The target was an NADP oxidoreductase from the Terrabacteria group.

Target sequence: MHPTIGILGAGRVGTALARQAVKAGYRVRIATAQPAADIDLLVNIVTPGAQAVDASEAAASDLVIVAIPLHKYRTLNPADLAGRIVIDAMNYWAPVDGVHDDFEADARTSSEVVAQFLAGSRVVKSLNHIGYHEMEEDDRPAGDPERRALAVAGDDANAKDLVRGFIDRLGYDAVDAGPLAAGRVFEPTTAIFTGSYTAPALRALVQHPLAA

Starting minibinder sequence: MSEEELERAAEEVLRLLKRSVEEALRFLRRLFGMTDDEISKLRVIMLDLRANATEAQLRAFASAVVRFWYDHFSN

Co-folded model of the target and the binder:
Amino acid sequence: MHPTIGILGAGRVGTALARQAVKAGYRVRIATAQPAADIDLLVNIVTPGAQAVDASEAAASDLVIVAIPLHKYRTLNPADLAGRIVIDAMNYWAPVDGVHDDFEADARTSSEVVAQFLAGSRVVKSLNHIGYHEMEEDDRPAGDPERRALAVAGDDANAKDLVRGFIDRLGYDAVDAGPLAAGRVFEPTTAIFTGSYTAPALRALVQHPLAA
Amino acid sequence: MSEEELERAAEEVLRLLKRSVEEALRFLRRLFGMTDDEISKLRVIMLDLRANATEAQLRAFASAVVRFWYDHFSN
Repeated sequence: MHPTIGILGAGRVGTALARQAVKAGYRVRIATAQPAADIDLLVNIVTPGAQAVDASEAAASDLVIVAIPLHKYRTLNPADLAGRIVIDAMNYWAPVDGVHDDFEADARTSSEVVAQFLAGSRVVKSLNHIGYHEMEEDDRPAGDPERRALAVAGDDANAKDLVRGFIDRLGYDAVDAGPLAAGRVFEPTTAIFTGSYTAPALRALVQHPLAA
Repeated sequence: MSEEELERAAEEVLRLLKRSVEEALRFLRRLFGMTDDEISKLRVIMLDLRANATEAQLRAFASAVVRFWYDHFSN
């Protein structure tokens, strides 16, 4: 039984994830801020096999990946995402996003800020610390000792289990970093964000993060 | 790009598309760095639209293509 995948955002990250998920055999629905009818031919160009849908339809999927620029997170519809498993693949990076009080003045991680805005959603931080080119090129079969690992952080254990299964099918090992707040260890500027690690190495960094 | 810049780019795409699909494609490639495969597939769509679409449909397409590739290019 394979979950349906919704993707909010058709930038480089969102479309790479769409192509990788299609290759892994998932039903993939992708949306932008434009109506599906306006983008369906364009989606076929960049993500063959994925279906262009409206944002509300993508939000109704079993796993919903959010891959818009982080500074636009308030354009997400919390009512559409209530009860859904939401993978937060976004990053706060002030040189790109600009300085934003939501993230500068808050001691919480960026995913915790997003999760508060998306009240009722089951937010899992993941997929943010792999480049979009790397997503399609670094996958390896299960059991390969060189398989790259990706971290997951979230407060809902069942949601994390489903996201870990998704990551495995994309060709990566998944390492549980803990509650959503633990996502701090793989935000930009961290060793985890800037590197590529096997599962044992990534587990060690999650348990013993390098001093900031 | 600002909203105003996106609107100006969409109007330019519309103007070029009415004149020549190849000119519209060169403009988009320069603006967004599109791949040869993307250009080839977009050419097929644009030739069909130029032959068969109303003015209103061409205008809607010009806006959609600029905004889609801006979003795609910008992440």

All structures and effects on binding described here came from a structure prediction model, and none was measured in a laboratory.

The first mutant had aspartate in place of Glu38, in the binder's third helix, and was predicted to diminish binding sharply. Glutamate had rested against target Ile45, whereas with aspartate the model could not place the binder reliably. The charge was unchanged, so the shorter side chain's loss of reach may have been to blame. The starting design remained the reference.

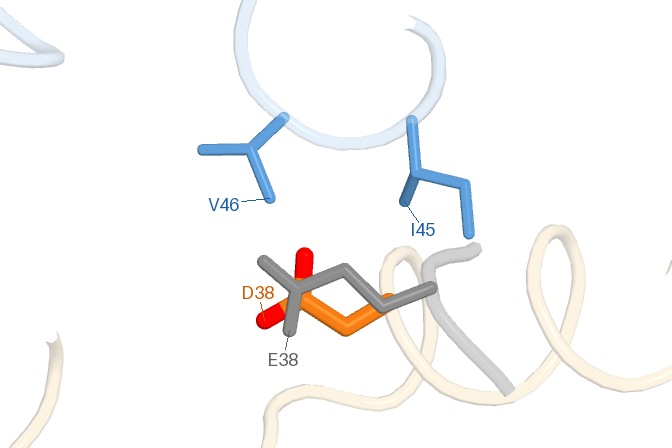
Aspartate in place of binder Glu38 near target Ile45 and Val46, with the old side chain in gray, the new one in orange and target residues in blue. Each close-up shows one of several predicted models, with close polar atoms joined by dashes; the discussion ignores those that don't recur across predictions.

With alanine in place of Phe68, in the fourth helix, the binder was less likely to bind, by the model. The phenyl ring had nestled among target Thr32, Ile39, Leu42, Val43 and Val46. No dependable complex emerged with alanine, probably because a methyl group left that largely hydrophobic pocket unfilled.

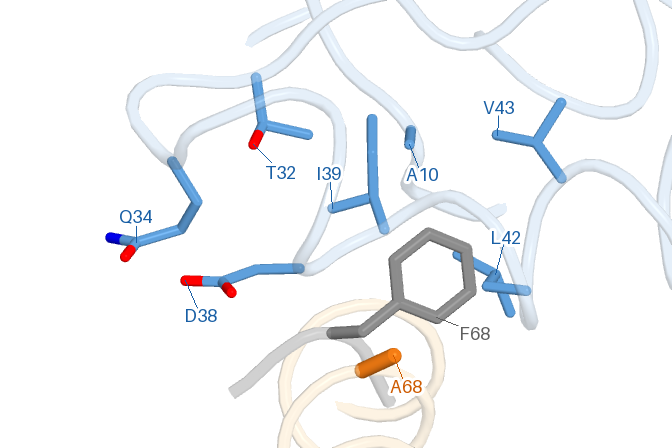
Alanine in place of binder Phe68, with target Thr32, Ile39, Leu42 and Val43.

Arginine in place of Ala60, also in the binder's fourth helix, was predicted to boost binding greatly. Alanine had made no lasting contact with the target, while arginine formed a salt bridge with target Asp38. Its long, positively charged side chain apparently reached a carboxylate that alanine could not use. This mutant became the reference.

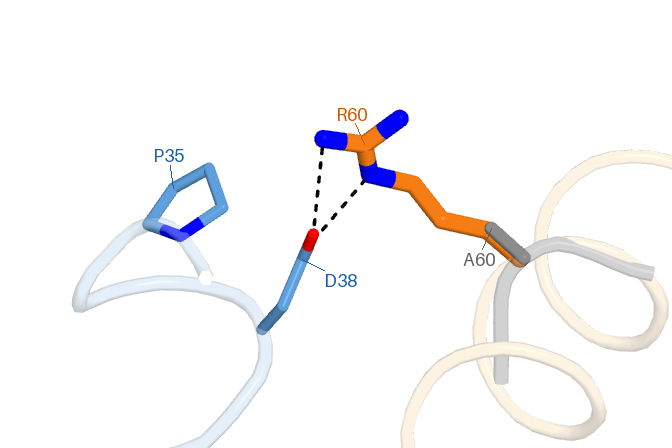
Arginine in place of binder Ala60, with target Pro35 and Asp38.

Tryptophan in place of Asn75, in the loop at the binder's C-terminus, made binding much less likely, by the model. Asparagine had leaned on target Pro69, and the indole added contacts with target Ala67 and Ile68, while binder Arg60 settled against target Asp38. Those gains did not explain the result, and they showed that touching more of the target was no guarantee of a better prediction.

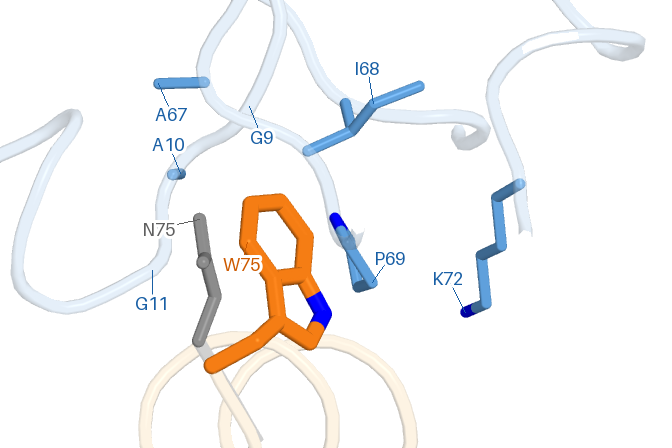
Tryptophan in place of binder Asn75, with target Ala67, Ile68 and Pro69.

Next came valine in place of Ala64 in the binder's fourth helix, a substitution predicted to diminish binding. Alanine had sat against target Asp38, with its backbone hydrogen-bonded to target Gln34. Valine kept the Asp38 contact but lost the hydrogen bond, and binder Phe68 lost touch with target Ala10. The branched side chain may have held the helix a little off the surface.

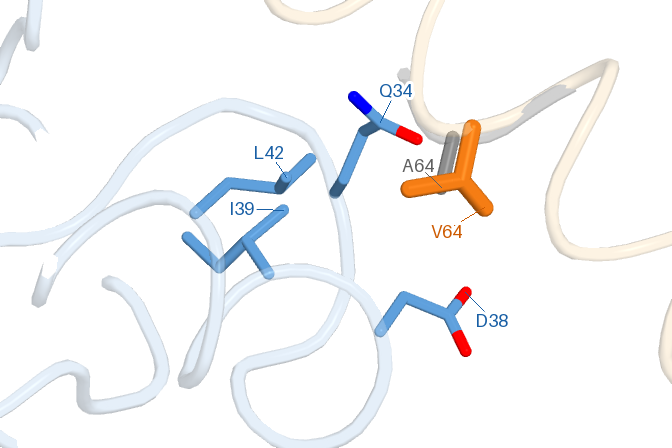
Valine in place of binder Ala64, with target Gln34 and Asp38.

The model rated a mutant with isoleucine in place of Leu42, in the binder's third helix, far less likely to bind. Both isomers met target Ile45, although binder His72 no longer contacted target Gly11 in the mutant. So small a difference hardly accounted for the size of the drop. Branching next to the backbone may have fitted poorly at this position.

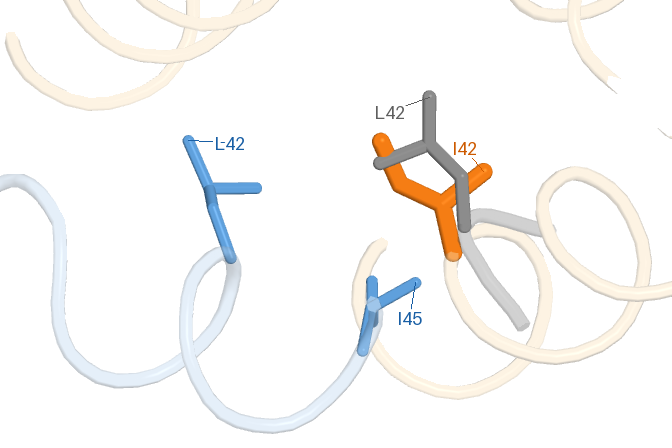
Isoleucine in place of binder Leu42, with the target's Leu42 and Ile45.

Putting tyrosine in place of Phe73, toward the end of the binder's fourth helix, was predicted to boost binding strongly. Phenylalanine had only grazed target Arg12. Tyrosine lay against that residue and also hydrogen-bonded to it through the binder's backbone. Since the bond did not involve the new hydroxyl, a plausible reading was that the more polar ring sat better beside arginine and helped position the main chain. The new reference carried both Arg60 and Tyr73.

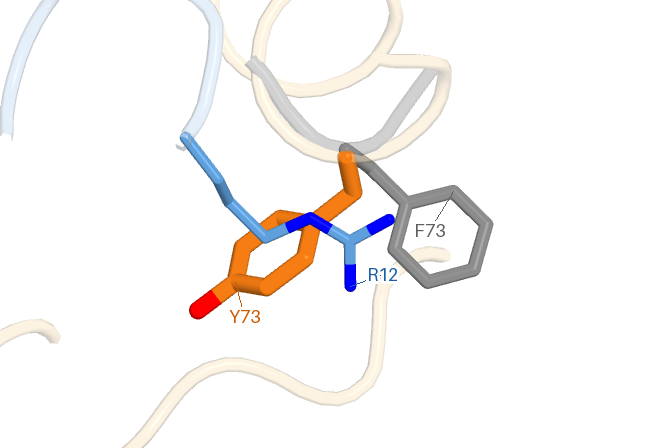
Tyrosine in place of binder Phe73, with target Arg12.

With tyrosine in place of Phe68, the binder became far less likely to bind, by the model. Phenylalanine had fitted among target Thr32, Ile39, Leu42, Val43 and Val46, but the mutant had no trustworthy docked arrangement. A hydroxyl in that mostly nonpolar pocket probably lacked either room or a hydrogen-bonding partner. The same added oxygen thus had opposite predicted effects at binder positions 68 and 73.

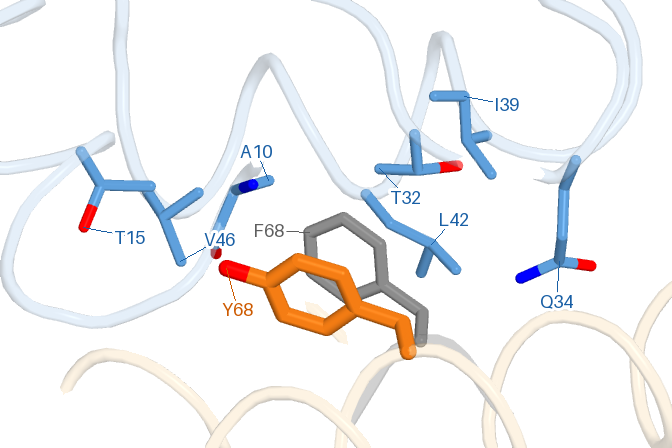
Tyrosine in place of binder Phe68, overlaid on the reference pose, with target Thr32, Ile39, Leu42 and Val46.

Histidine in place of the binder's Leu42 was predicted to diminish binding severely. Leucine had made a hydrophobic contact with target Ile45, and with histidine the binder's position became uncertain. A flat, polar imidazole was presumably a poor match for that aliphatic neighbor.

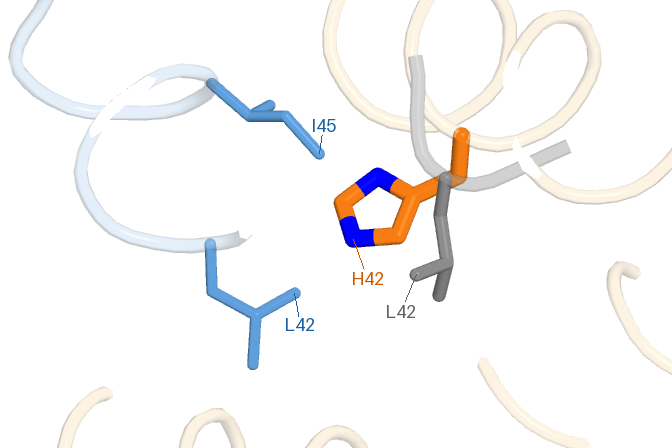
Histidine in place of binder Leu42, with the target's Leu42 and Ile45.

Phenylalanine in place of the same Leu42 left the binder much less likely to bind, by the model. The ring reached beyond target Ile45 to target Leu42 and Val46, and binder Arg67 picked up target Gln34. In exchange, binder Glu38 and Trp69 both came away from target Ile45, and binder Phe68 from target Val43. The bulkier residue seemed to make its contacts at its neighbors' expense. Together with isoleucine and histidine, it suggested that leucine's shape mattered as well as its hydrophobicity.

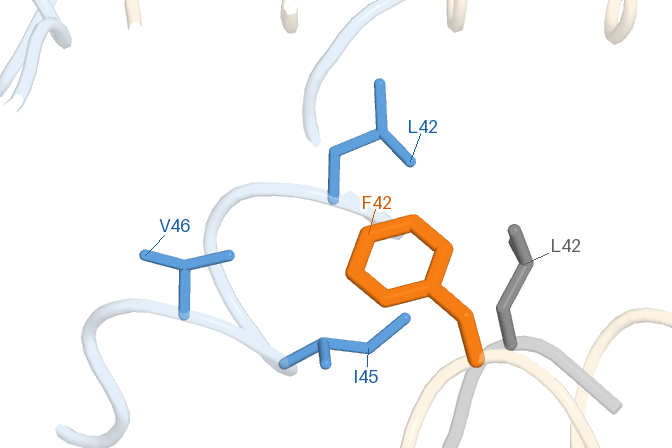
Phenylalanine in place of binder Leu42, with the target's Leu42, Ile45 and Val46.

Another third-helix substitution, isoleucine in place of the binder's Glu38, was predicted to diminish binding. Isoleucine preserved glutamate's contact with target Ile45, but binder Tyr73 stopped lying against target Arg12. The penalty was milder than aspartate's had been. Perhaps nonpolar contact supplied part of what this position needed, while glutamate's combination of length and a charged tip served it better.

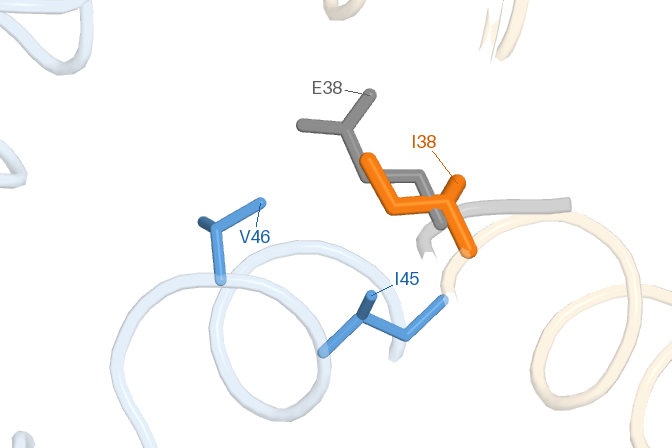
Isoleucine in place of binder Glu38, with target Ile45 and Val46.

By the model, histidine in place of the binder's Phe68 made binding far less likely. Where the phenyl ring had been seated against target Ile39, Leu42 and their neighbors, the mutant gave no convincing binding mode. Histidine is aromatic but smaller and more polar, so this result, with those for alanine and tyrosine, pointed to a pocket that preferred a large, wholly nonpolar ring.

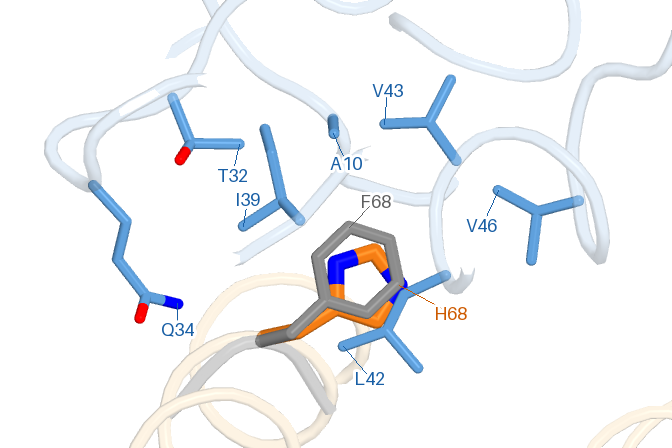
Histidine in place of binder Phe68, overlaid on the reference pose, with target Thr32, Ile39, Leu42, Val43 and Val46.

A mutant carrying leucine in place of Val65, in the binder's fourth helix, was less likely to bind according to the model. Either side chain touched target Leu42, and the losses appeared farther along the chain. Binder His72 no longer rested on target Arg12, and binder Asn75 lost a hydrogen bond to the backbone of target Ala67. The extra carbon may have nudged the end of the helix out of position.

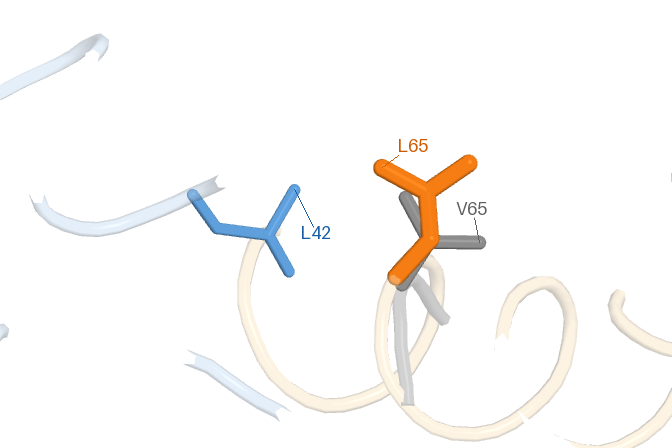
Leucine in place of binder Val65, with target Leu42.

Alanine in place of Trp69, one turn along the same binder helix, was predicted to diminish binding drastically. In the reference, the indole had covered target Ile45 and Val46. Without it the model could not settle on a complex, which suggested that this broad hydrophobic cover helped anchor the binder.

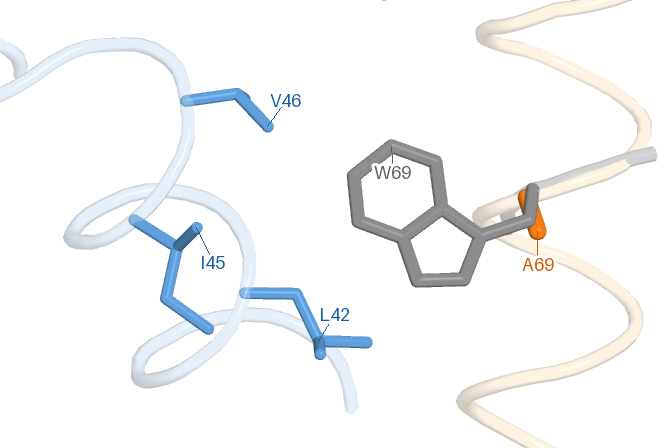
Alanine in place of binder Trp69, with target Leu42, Ile45 and Val46.

The binder was also tried with tyrosine in place of Ala64, and the model judged it much less likely to bind. Alanine's close approach to target Gln34 and Asp38 gave way to a placement too uncertain to interpret. Valine had already been unfavorable here, and the heavier penalty for a larger residue fitted the idea of a tight space between the two proteins.

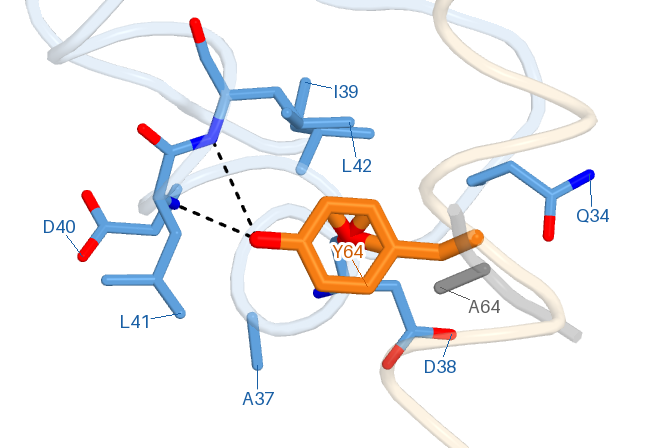
Tyrosine in place of binder Ala64, with target Gln34, Asp38, Ile39 and Leu42.

Lysine in place of Leu49, in the binder's third helix, was predicted to boost binding. Leucine had made no consistent contact with the target, and lysine only brushed target Leu41, so the contacts offered little explanation. A flexible, charged side chain may simply have suited the edge of the interface better than a hydrophobic one. The substitution was kept.

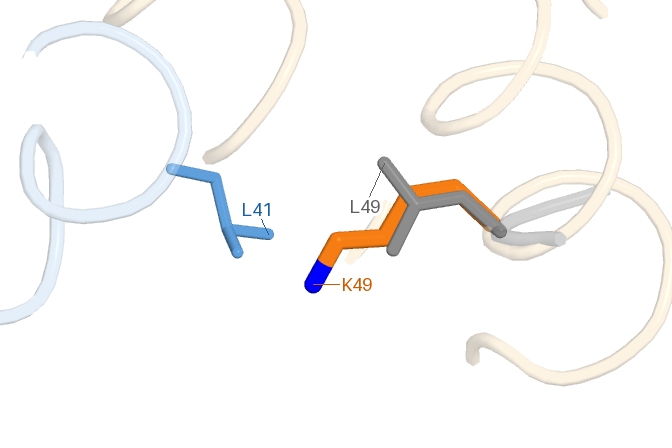
Lysine in place of binder Leu49, with target Leu41.

The best design overall combined Lys49, Arg60 and Tyr73. By the model it was far more likely to bind than the starting design, and its interface was predicted with confidence.

Its sequence was: MSEEELERAAEEVLRLLKRSVEEALRFLRRLFGMTDDEISKLRVIMLDKRANATEAQLRRFASAVVRFWYDHYSN

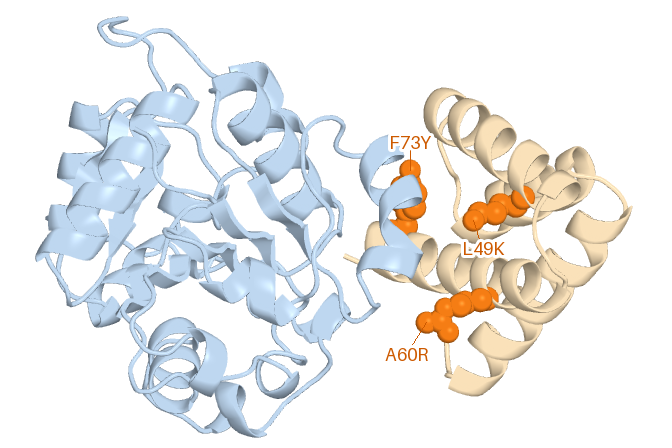
The whole final complex, with the target in pale blue, the binder in pale orange and the substituted side chains Lys49, Arg60 and Tyr73 as orange spheres.

Taken together, the predictions favored a binder that covered the target's hydrophobic helical patch from Ile39 to Val46 with closely fitting side chains. On the binder's fourth helix, that meant a nonpolar phenyl ring at 68, a broad tryptophan at 69, a compact valine at 65 and a small alanine at 64, whose backbone could reach target Gln34. On its third helix, leucine at 42 and glutamate at 38 were preferred, and they joined binder Lys41 and Ile45 around the target's Ile45.

Around that core, the model favored polar side chains on the binder: arginine at 60 to pair with target Asp38, tyrosine at 73 beside target Arg12, and lysine at 49 on the rim. Binder His72 hydrogen-bonded to the backbone of target Ala10 and Arg12, though no mutant tested it. The substitutions to avoid, by these predictions, were those that shrank the aromatic anchors, added polarity at 68 or 42, reshaped the side chains at 38 or 42, or added bulk at 64, 65 or 75.